A nanobody against NrdH-redoxin, substitution by substitution

A tryptophan in a surface loop is the most distinctive residue of this site on NrdH-redoxin, a small redox protein from Actinomycetota. Its broad indole ring lies alongside other aromatic side chains, while charged and polar residues make up much of the remaining surface. Every structure and binding effect described here is a computed prediction, and none has been measured.

Target sequence: MPPLPPRVVLYGRDGCHLCDTAREIVEAVCAEQRVTWTEVDVDDDPTGALASEYGDYVPVVTVDGVQQGFWQVDGARLAKALARRRVSG

Starting nanobody sequence: DVQLVESGGGVVQPGGSLRLSCVASGYIFSIYFMGWYRQAPGKEREKVAHIEDNGVIRYADSAKGRFTISRDESKNTVYLQMNSLRPEDTAAYYCRAADYLLEKEYWGQGTLVTVSS

Predicted structure:
């Protein structure tokens, strides 16, 4: 069976200083909670959909597909969202 | 209270140039970016360009090579120099600013750009 996708996605882009701060927060919280996370560069989407949806709001953090914050990522809020069990579809 | 006031729109022939200005009145303490969006009749509003607090500039593909965004030293005024204008650039152009600590966005009322012969 394929592995489950990472619970946390950080949407960002190159040269984004708020994204650098968010990355540090996401890394620390995910390590503490023992969950996997990944980063997606919104400009790497050839369809343009991610850049259109998230580009002005990067960094955007989602947990299990649900947006938890943008611009100023709150580590406590992220940790609280991760305390919930993963819901499988 | 923050307001954005655009100016510089008008009617110009294809191949012509216009310079838009946007002045922010009031304080935006934690500016993330200021920039320009446009909306043509019957179309969705789209990004044109913005400049971030650290000086990073981002352009939409449609603007690259033809438009230049800049700002003054106070960071309360942004400009859009539009060269080689085409009929498809006809739109209302809106100034936008974002305050990342307040998670608040500000929009101007727009300035109309018409490119026609």
């Amino acid at each position: 069976m394929p592995p489950l996708p990472p619970r946390v996605v950080l949407y960002g882009r190159d040269g984004c200083h708020l994204c650098d701060t968010a990355r540090e927060i996401v890394e620390a919280v995910c390590a503490e909670q023992r969950v996997t996370w990944t980063e997606v560069d919104v400009d790497d989407d050839p369809t343009g959909a991610l850049a259109s949806e998230y580009g002005d709001y990067v960094p955007v953090v989602t947990v299990d597909g649900v947006q938890q914050g943008f611009w100023q990522v709150d580590g406590a809020r992220l940790a609280k969202a991760l305390a919930r069990r993963r819901v499988s579809g | 209270d923050v307001q954005l006031v655009e100016s510089g729109g008008g009617v110009v022939q294809p191949g012509g140039s216009l310079r838009l200005s946007c002045v922010a009145s009031g304080y935006i303490f934690s500016i993330y970016f200021m920039g320009w969006y446009r909306q043509a009749p019957g179309k969705e509003r789209e990004k044109v360009a913005h400049i971030e607090d650290n000086g990073v500039i981002r352009y939409a593909d449609s603007a690259k090579g033809r438009f230049t965004i800049s700002r003054d030293e106070s960071k309360n005024t942004v400009y859009l120099q539009m060269n080689s204008l085409r009929p498809e650039d006809t739109a209302a152009y809106y100034c936008r600013a974002a305050d990342y600590l307040l998670e608040k966005e500000y929009w101007g009322q727009g300035t109309l750009v018409t490119v026609s012969s």

Residues are numbered sequentially along each chain, without an antibody numbering scheme. In the starting model, the target's tryptophan, Trp71, is met by binder Tyr32 from CDR1 and by Ala98, Tyr100 and Glu105 from CDR3. Target Asp56 forms salt bridges with binder Lys47 and Arg96 and a hydrogen bond with Tyr37. CDR2 faces the target stretch from Arg13 to His17.

Each variant is compared with the reference, meaning the best design so far, which at first is the starting sequence. Substitutions are always in the binder.

Variant 1. Carrying Phe33→Asn, the binder is predicted to be greatly impaired in binding relative to the reference. Phe33, in CDR1, rests against target Asp56, and with asparagine there the binder can no longer be placed reliably. A polar amide might seem a natural neighbour for an aspartate, but it is much smaller than a phenyl ring. The ring probably fills space and shields the salt bridges around Asp56 from water. Phe33 stays.

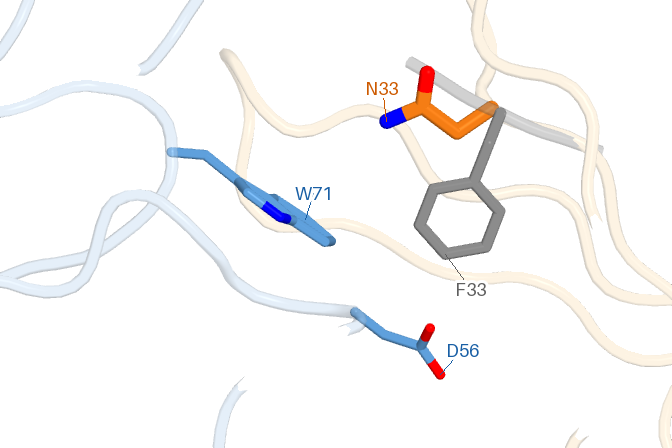
Phe33→Asn, laid onto the earlier design's pose near target Asp56 and Trp71, with the old side chain in gray, the new one in orange and target residues in blue. The close-ups each come from a single predicted structure, whose polar contacts are dashed; the discussion ignores those that don't recur across predictions.

Variant 2. The sequence containing Tyr100→Phe is expected to bind more loosely than the reference. Tyr100, in CDR3, lies against target Leu18, Trp71 and Gln72. Phenylalanine keeps the ring and lacks only the hydroxyl, yet the modelled complex becomes uncertain. The hydroxyl may suit a partly exposed position, but it has no identified hydrogen bond, so the contacts leave this loss unexplained. Tyrosine is retained.

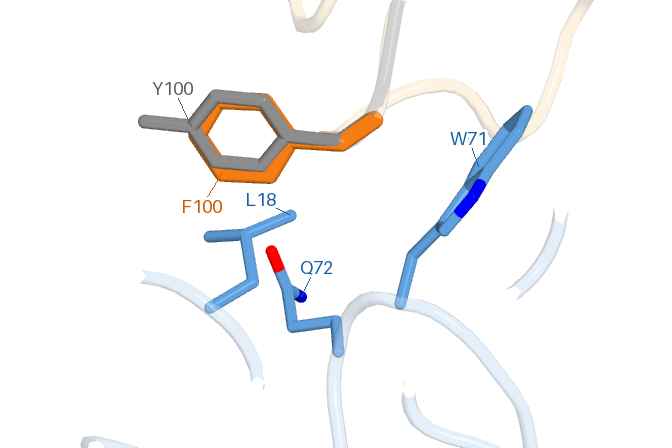
Tyr100→Phe, shown with target Leu18, Trp71 and Gln72.

Variant 3. Taken on its own, Asn54→Ser appears to be about neutral for predicted binding. Asn54, in CDR2, sits against target His17, whereas the shorter serine only grazes it. Giving up most of that contact makes little difference, which suggests that the asparagine contributes little through packing. The reference keeps Asn54.

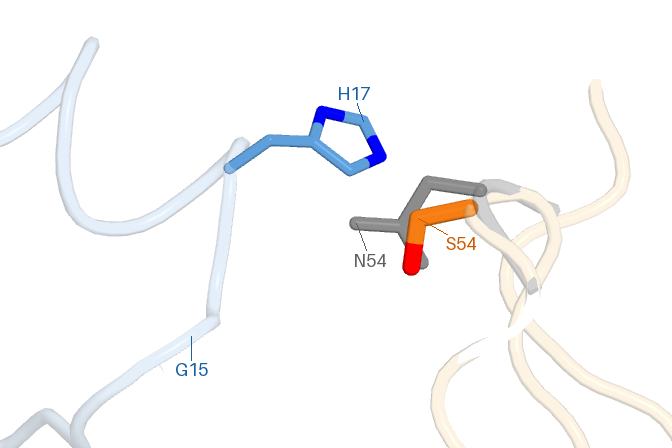
Asn54→Ser, shown with target Gly15 and His17.

Variant 4. Basically, Glu105→Leu pushes predicted binding upward. Glu105, in CDR3, lies against target Tyr57 and Trp71 and hydrogen bonds to Tyr57. Leucine gives up the hydrogen bond but still touches both rings. A likely explanation is that this aromatic surface suits a hydrocarbon better than a carboxylate, which is costly to strip of water.

The rest of the interface adjusts too. Binder Tyr32 gains contact with target His17 and loses its hydrogen bond to the Val58 backbone. Binder Arg58 gains a hydrogen bond to the target's Gly15 backbone, Arg96 loses its bond to Tyr57, and Lys47 is no longer close to the like charge of target Arg13. This variant becomes the reference.

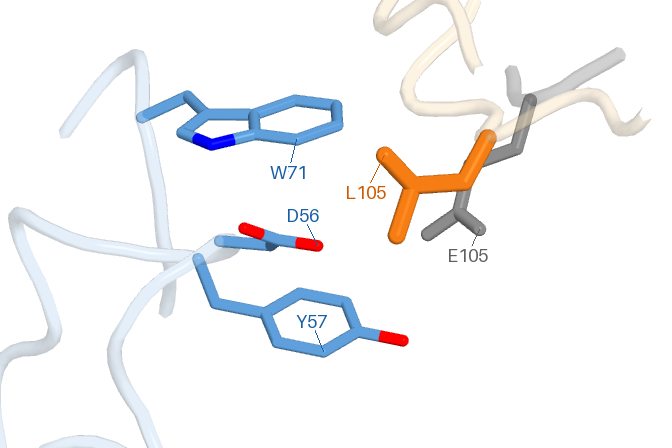
Glu105→Leu, shown with target Asp56, Tyr57 and Trp71.

Variant 5. The joint effect of Asp53→Asn and Ala98→Thr on computed binding, judged against the reference, is a large reduction. Asp53, in CDR2, hydrogen bonds to target His17, and Ala98, in CDR3, sits against Trp71. The variant has no dependable binding arrangement. Removing the charge may weaken the histidine interaction, and the branched threonine may crowd the indole, but the two possibilities cannot be separated here. Neither substitution is kept.

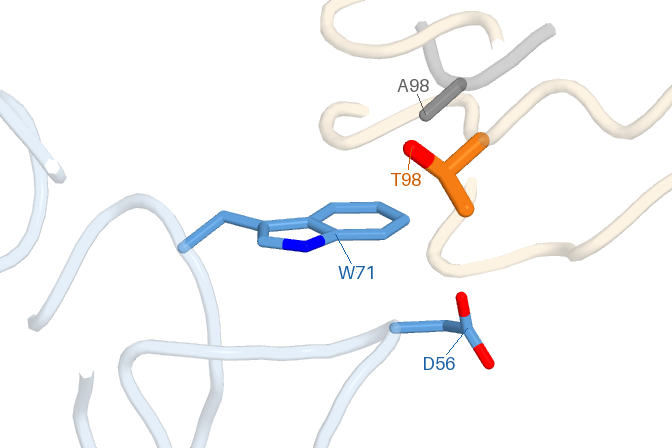
Ala98→Thr, shown with target Asp56 and Trp71.

Variant 6. Given Asp53→Ser and Glu103→Ile, predicted binding to the target drops steeply. In the reference, Asp53 bonds to target His17 and Glu103, in CDR3, leans on Phe70; the position of the altered binder is too uncertain to read contacts from. Serine may be too short to reach the histidine, or isoleucine may fit poorly beside Phe70. This pair and the previous one both remove Asp53, which hints at its importance without isolating it. Both substitutions are discarded.

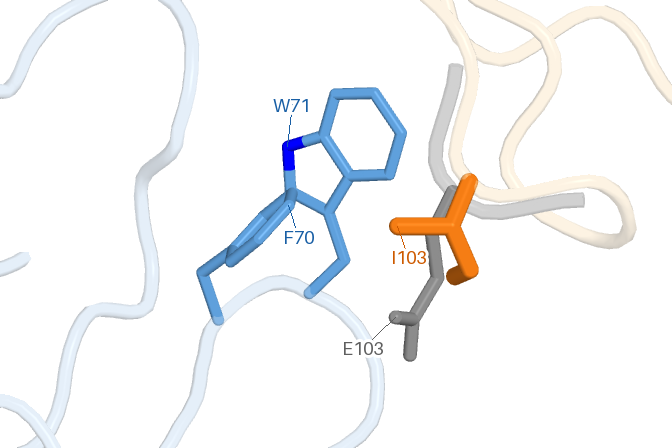
Glu103→Ile, shown with target Phe70 and Trp71.

Variant 7. With Leu105→Thr, the binder is modelled as weaker than the reference. Leucine spans target Tyr57 and Trp71, but threonine reaches only Trp71. Binder Arg96 recovers its hydrogen bond to Tyr57 and Tyr100 regains a contact with Leu18, while Arg58 loses its bond to the Gly15 backbone. The gains apparently do not compensate for a shorter, more polar side chain that leaves the tyrosine ring less covered. Leu105 remains.

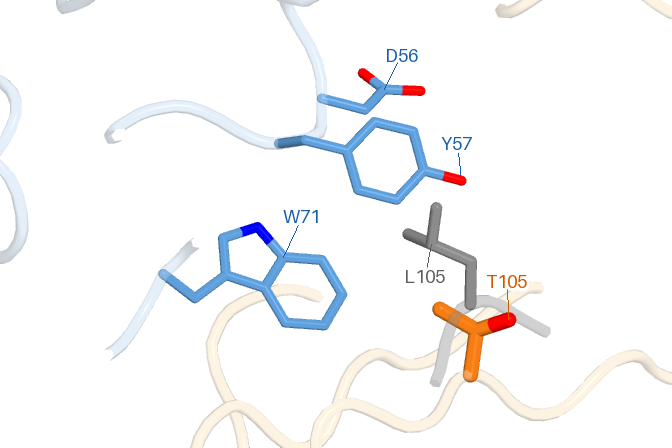
Leu105→Thr, shown with target Asp56, Tyr57 and Trp71.

Variant 8. The sequence containing Leu105→Tyr is predicted to bind far more loosely. The leucine's contacts with target Tyr57 and Trp71 give way to a complex with no well-defined arrangement. Adding a ring to an aromatic patch can be attractive, but tyrosine is longer and more rigid than leucine and probably does not fit the space. The reference is unchanged.

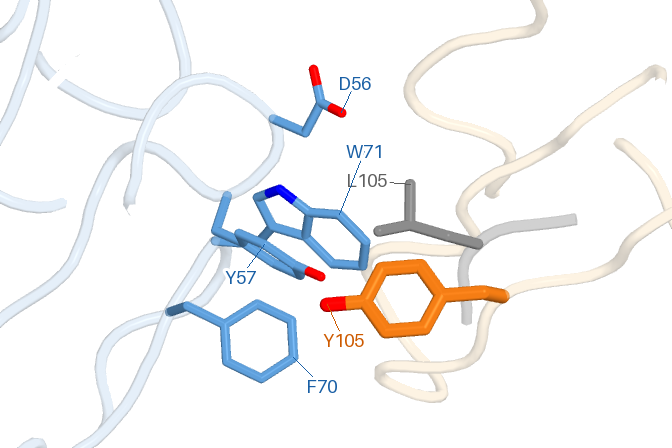
Leu105→Tyr, shown with target Asp56, Tyr57, Phe70 and Trp71.

Variant 9. Taken together, Tyr100→Lys and Leu105→Pro appear to disfavor binding strongly in the prediction. In the reference, Tyr100 touches target Trp71 and Gln72, and Leu105 touches Tyr57 and Trp71. With both replaced, no trustworthy complex emerges. Lysine trades a flat ring for a flexible, charged chain, and proline restricts the backbone and could reshape CDR3. Either or both could be responsible, and neither is carried forward.

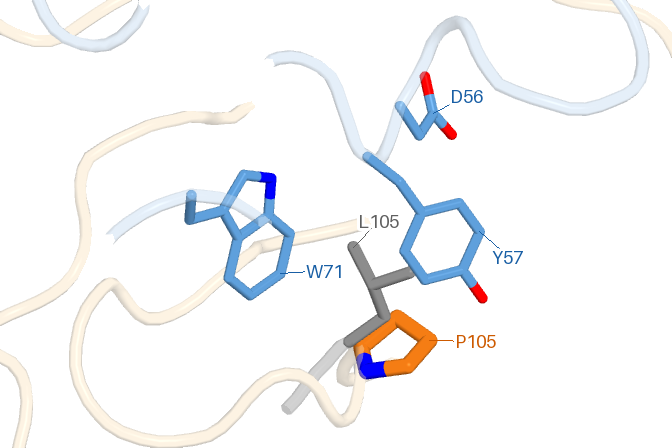
Leu105→Pro, laid onto the earlier design's pose, with target Asp56, Tyr57 and Trp71.

Variant 10. Leu105→Asp pushes expected binding sharply downward. Where leucine covers target Tyr57 and Trp71, aspartate leaves the binder without a reliable placement. Charge alone is an incomplete explanation, because the starting glutamate contacts both rings. Aspartate is shorter, however, so it plausibly brings the cost of a carboxylate near target Asp56 with less hydrocarbon to offer the rings. Leucine is again retained.

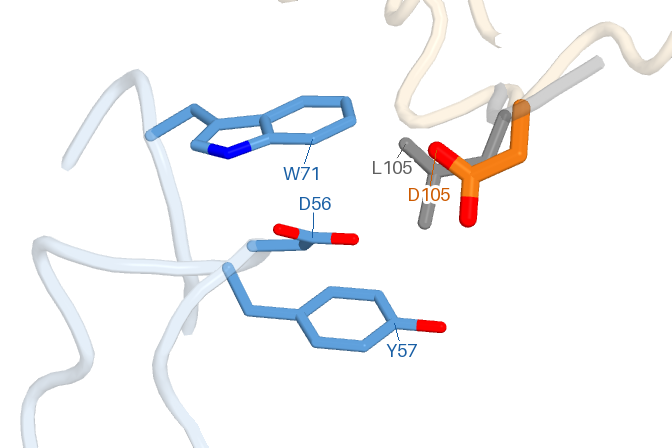
Leu105→Asp, shown with target Asp56, Tyr57 and Trp71.

Variant 11. The modelled effect of Arg58→Asn on binding is a large reduction from the reference. Binder Arg58, in CDR2, lies along target Arg13 and hydrogen bonds to the backbone of Asp14 and Gly15. Asparagine only brushes Arg13 and Asp14, and binder Lys47 ends up near the positive charge of Arg13. Two neighbouring arginines may look like a flaw, but their flat guanidinium groups can stack, and the packing and backbone bonds here seem to outweigh the repulsion. Arg58 stays.

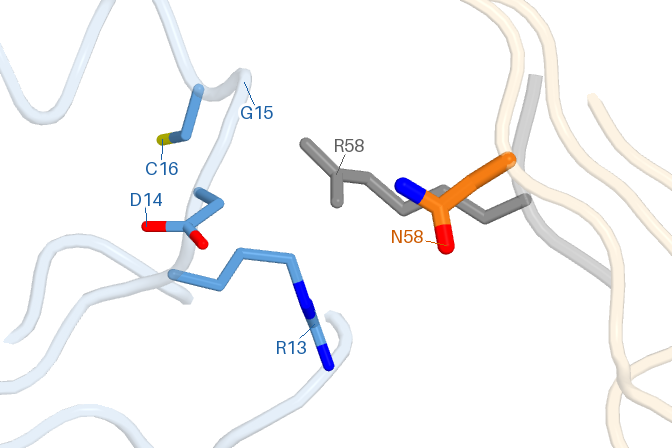
Arg58→Asn, shown with target Arg13, Asp14, Gly15 and Cys16.

Variant 12. Binding of the nanobody, given Val56→Thr and Arg58→Lys, is predicted to drop. Binder Val56, in CDR2, hardly reaches target Gly15, and threonine makes fuller contact. Lysine keeps the hydrogen bond to the Asp14 backbone but loses the bond to Gly15 and the contact with Arg13. Elsewhere, binder Glu52 meets His17 and Lys47 approaches the like-charged Arg13. Losing the guanidinium is a plausible cause, although the pair does not separate it from the threonine. Neither is adopted.

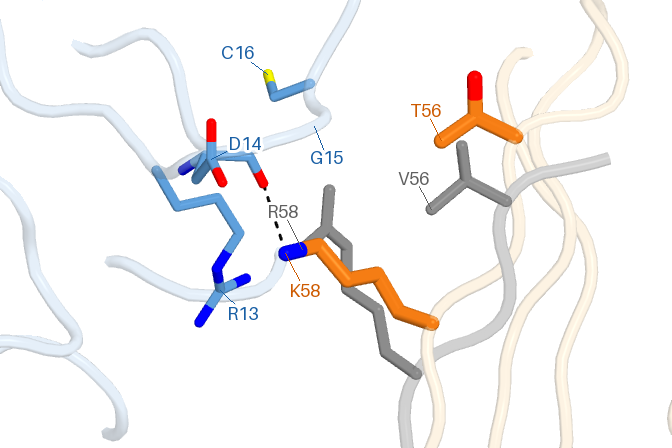
Val56→Thr and Arg58→Lys, shown with target Arg13, Asp14, Gly15 and Cys16.

Variant 13. Carrying Val56→Tyr, the binder is impaired in computed binding. Tyrosine settles against target Gly15, which valine scarcely touches. Nearby, binder Arg58 gains a salt bridge with target Asp43 and loses its hydrogen bond to the Gly15 backbone. The larger ring may be steering the arginine away from a better position, so the new contacts need not amount to a better interface. Val56 is kept.

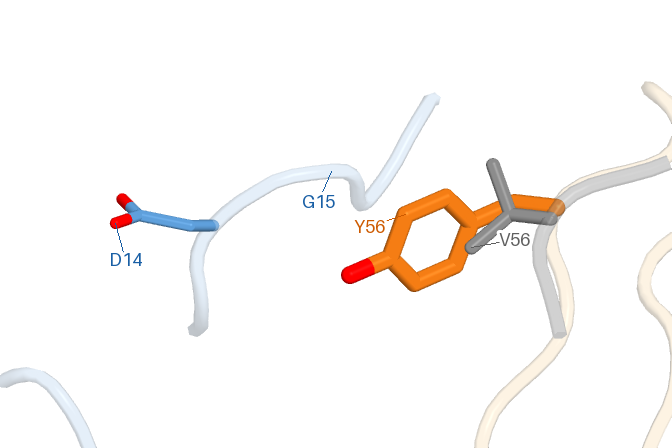
Val56→Tyr, shown with target Asp14 and Gly15.

Variant 14. The sequence containing Asn54→Asp is expected to bind more tightly than the reference. Aspartate lies against target His17 just as asparagine does. Elsewhere, the backbone of binder Tyr100 gains a hydrogen bond to Gln72, and Tyr32 loses its contact with His17. Since serine changes little here and aspartate is nearly the same shape as asparagine, the negative charge is the likely advantage, especially if the histidine is partly protonated. No salt bridge is seen, so this remains an inference. The variant becomes the reference.

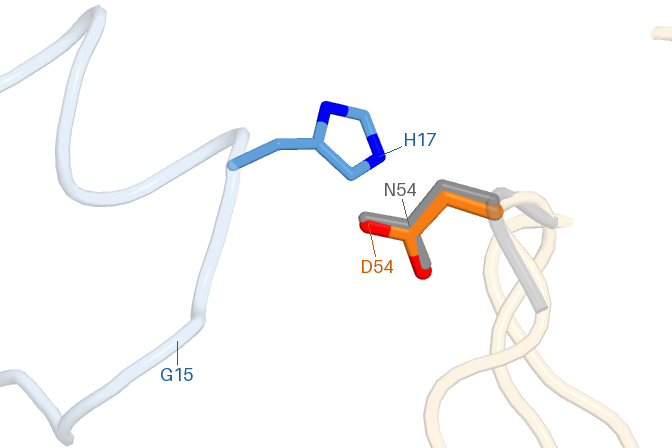
Asn54→Asp, shown with target Gly15 and His17.

Variant 15. Taken as a pair, Leu101→His and Glu103→Gln appear to favor binding in the model. Both lie in CDR3. Histidine, like the leucine before it, only skims target Gln72. Glu103 touches just Phe70, whereas glutamine hydrogen bonds to the Phe70 backbone and nestles against Phe70, Trp71 and Gln72. Binder Tyr100 also regains contact with Leu18. An amide can donate a hydrogen bond where a carboxylate cannot, which makes Gln103 an appealing explanation, but neither substitution is tested alone. Both enter the new reference.

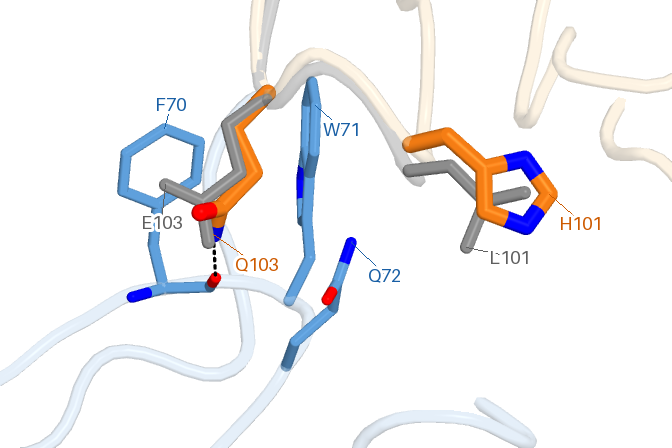
Leu101→His and Glu103→Gln, shown with target Phe70, Trp71 and Gln72.

Variant 16. Basically, Arg58→Lys pushes predicted binding far downward. In this reference, the arginine lies along target Arg13 and bonds to the Asp14 backbone. Lysine makes only glancing contact with Asp14 and Gly15, while binder Tyr32 picks up His17. This time lysine is the sole substitution, and it preserves the charge, so the shape and hydrogen bonding of the guanidinium seem to be what matter. Arginine is retained.

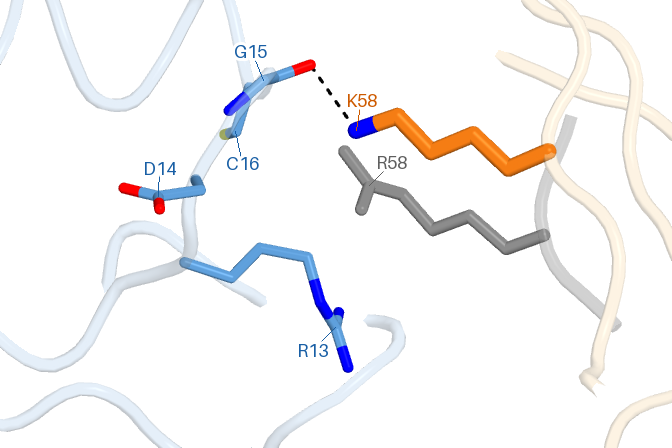
Arg58→Lys, shown with target Arg13, Asp14, Gly15 and Cys16.

Variant 17. The effect of Tyr32→Lys on expected binding, judged against the reference, is a large reduction. Tyr32, in CDR1, rests on target Leu18 and Trp71. Lysine still touches both, but binder Asp53 loses its hydrogen bond to His17. A thin, charged chain probably covers this nonpolar surface less well than a ring, and it may also disturb the aspartate. Tyr32 stays.

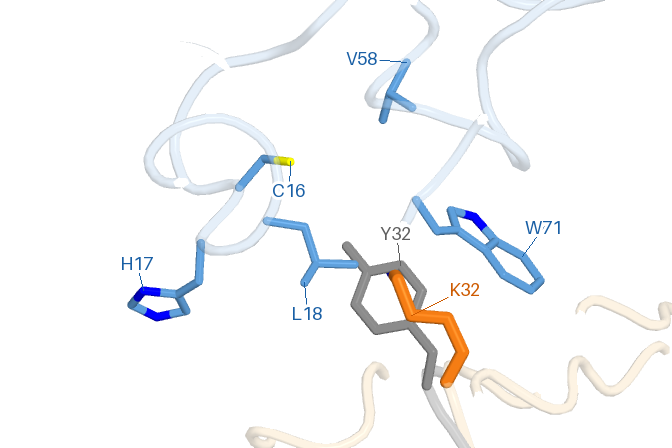
Tyr32→Lys, shown with target Cys16, His17, Leu18, Val58 and Trp71.

The best design overall is variant 15, which carries Asn54→Asp, Leu101→His, Glu103→Gln and Glu105→Leu. It is predicted to bind far better than the starting nanobody, and its interface is modelled with confidence.

Final sequence: DVQLVESGGGVVQPGGSLRLSCVASGYIFSIYFMGWYRQAPGKEREKVAHIEDDGVIRYADSAKGRFTISRDESKNTVYLQMNSLRPEDTAAYYCRAADYHLQKLYWGQGTLVTVSS

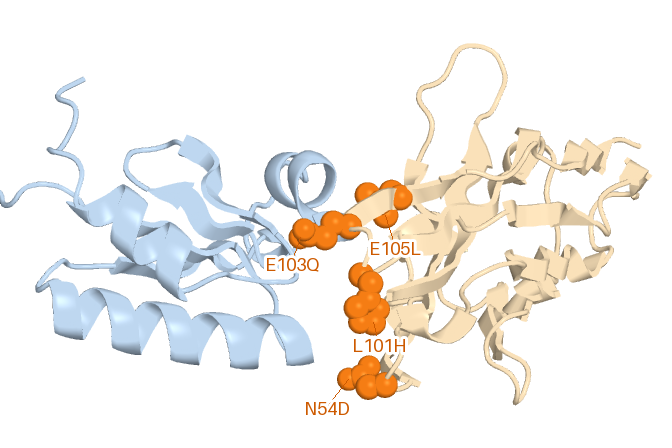
The whole final complex, with the target in pale blue, the binder in pale orange and the side chains that differ from the start as orange spheres.

Around target Trp71, the predictions favor close-fitting, uncharged side chains: tyrosines at binder positions 32 and 100, and leucine at 105 to span Tyr57 and Trp71. Shorter polar residues and a bulky ring both fare worse than leucine there. Ala98 also touches the tryptophan and Gln103 bonds to the Phe70 backbone, though these positions, like 101, are only ever changed in pairs.

At target Asp56, the favored design keeps the ring of Phe33 alongside Tyr37, Lys47 and Arg96, the last three untested by substitution. At target His17, the predictions favor aspartate at binder position 54 and, less certainly, at 53. The loop from Arg13 to Gly15 is best served by arginine at binder position 58, despite the neighbouring like charge. They argue against a bulky ring at position 56, against trading the interface aromatics for small or charged residues, and against assuming that lysine can stand in for arginine or phenylalanine for tyrosine.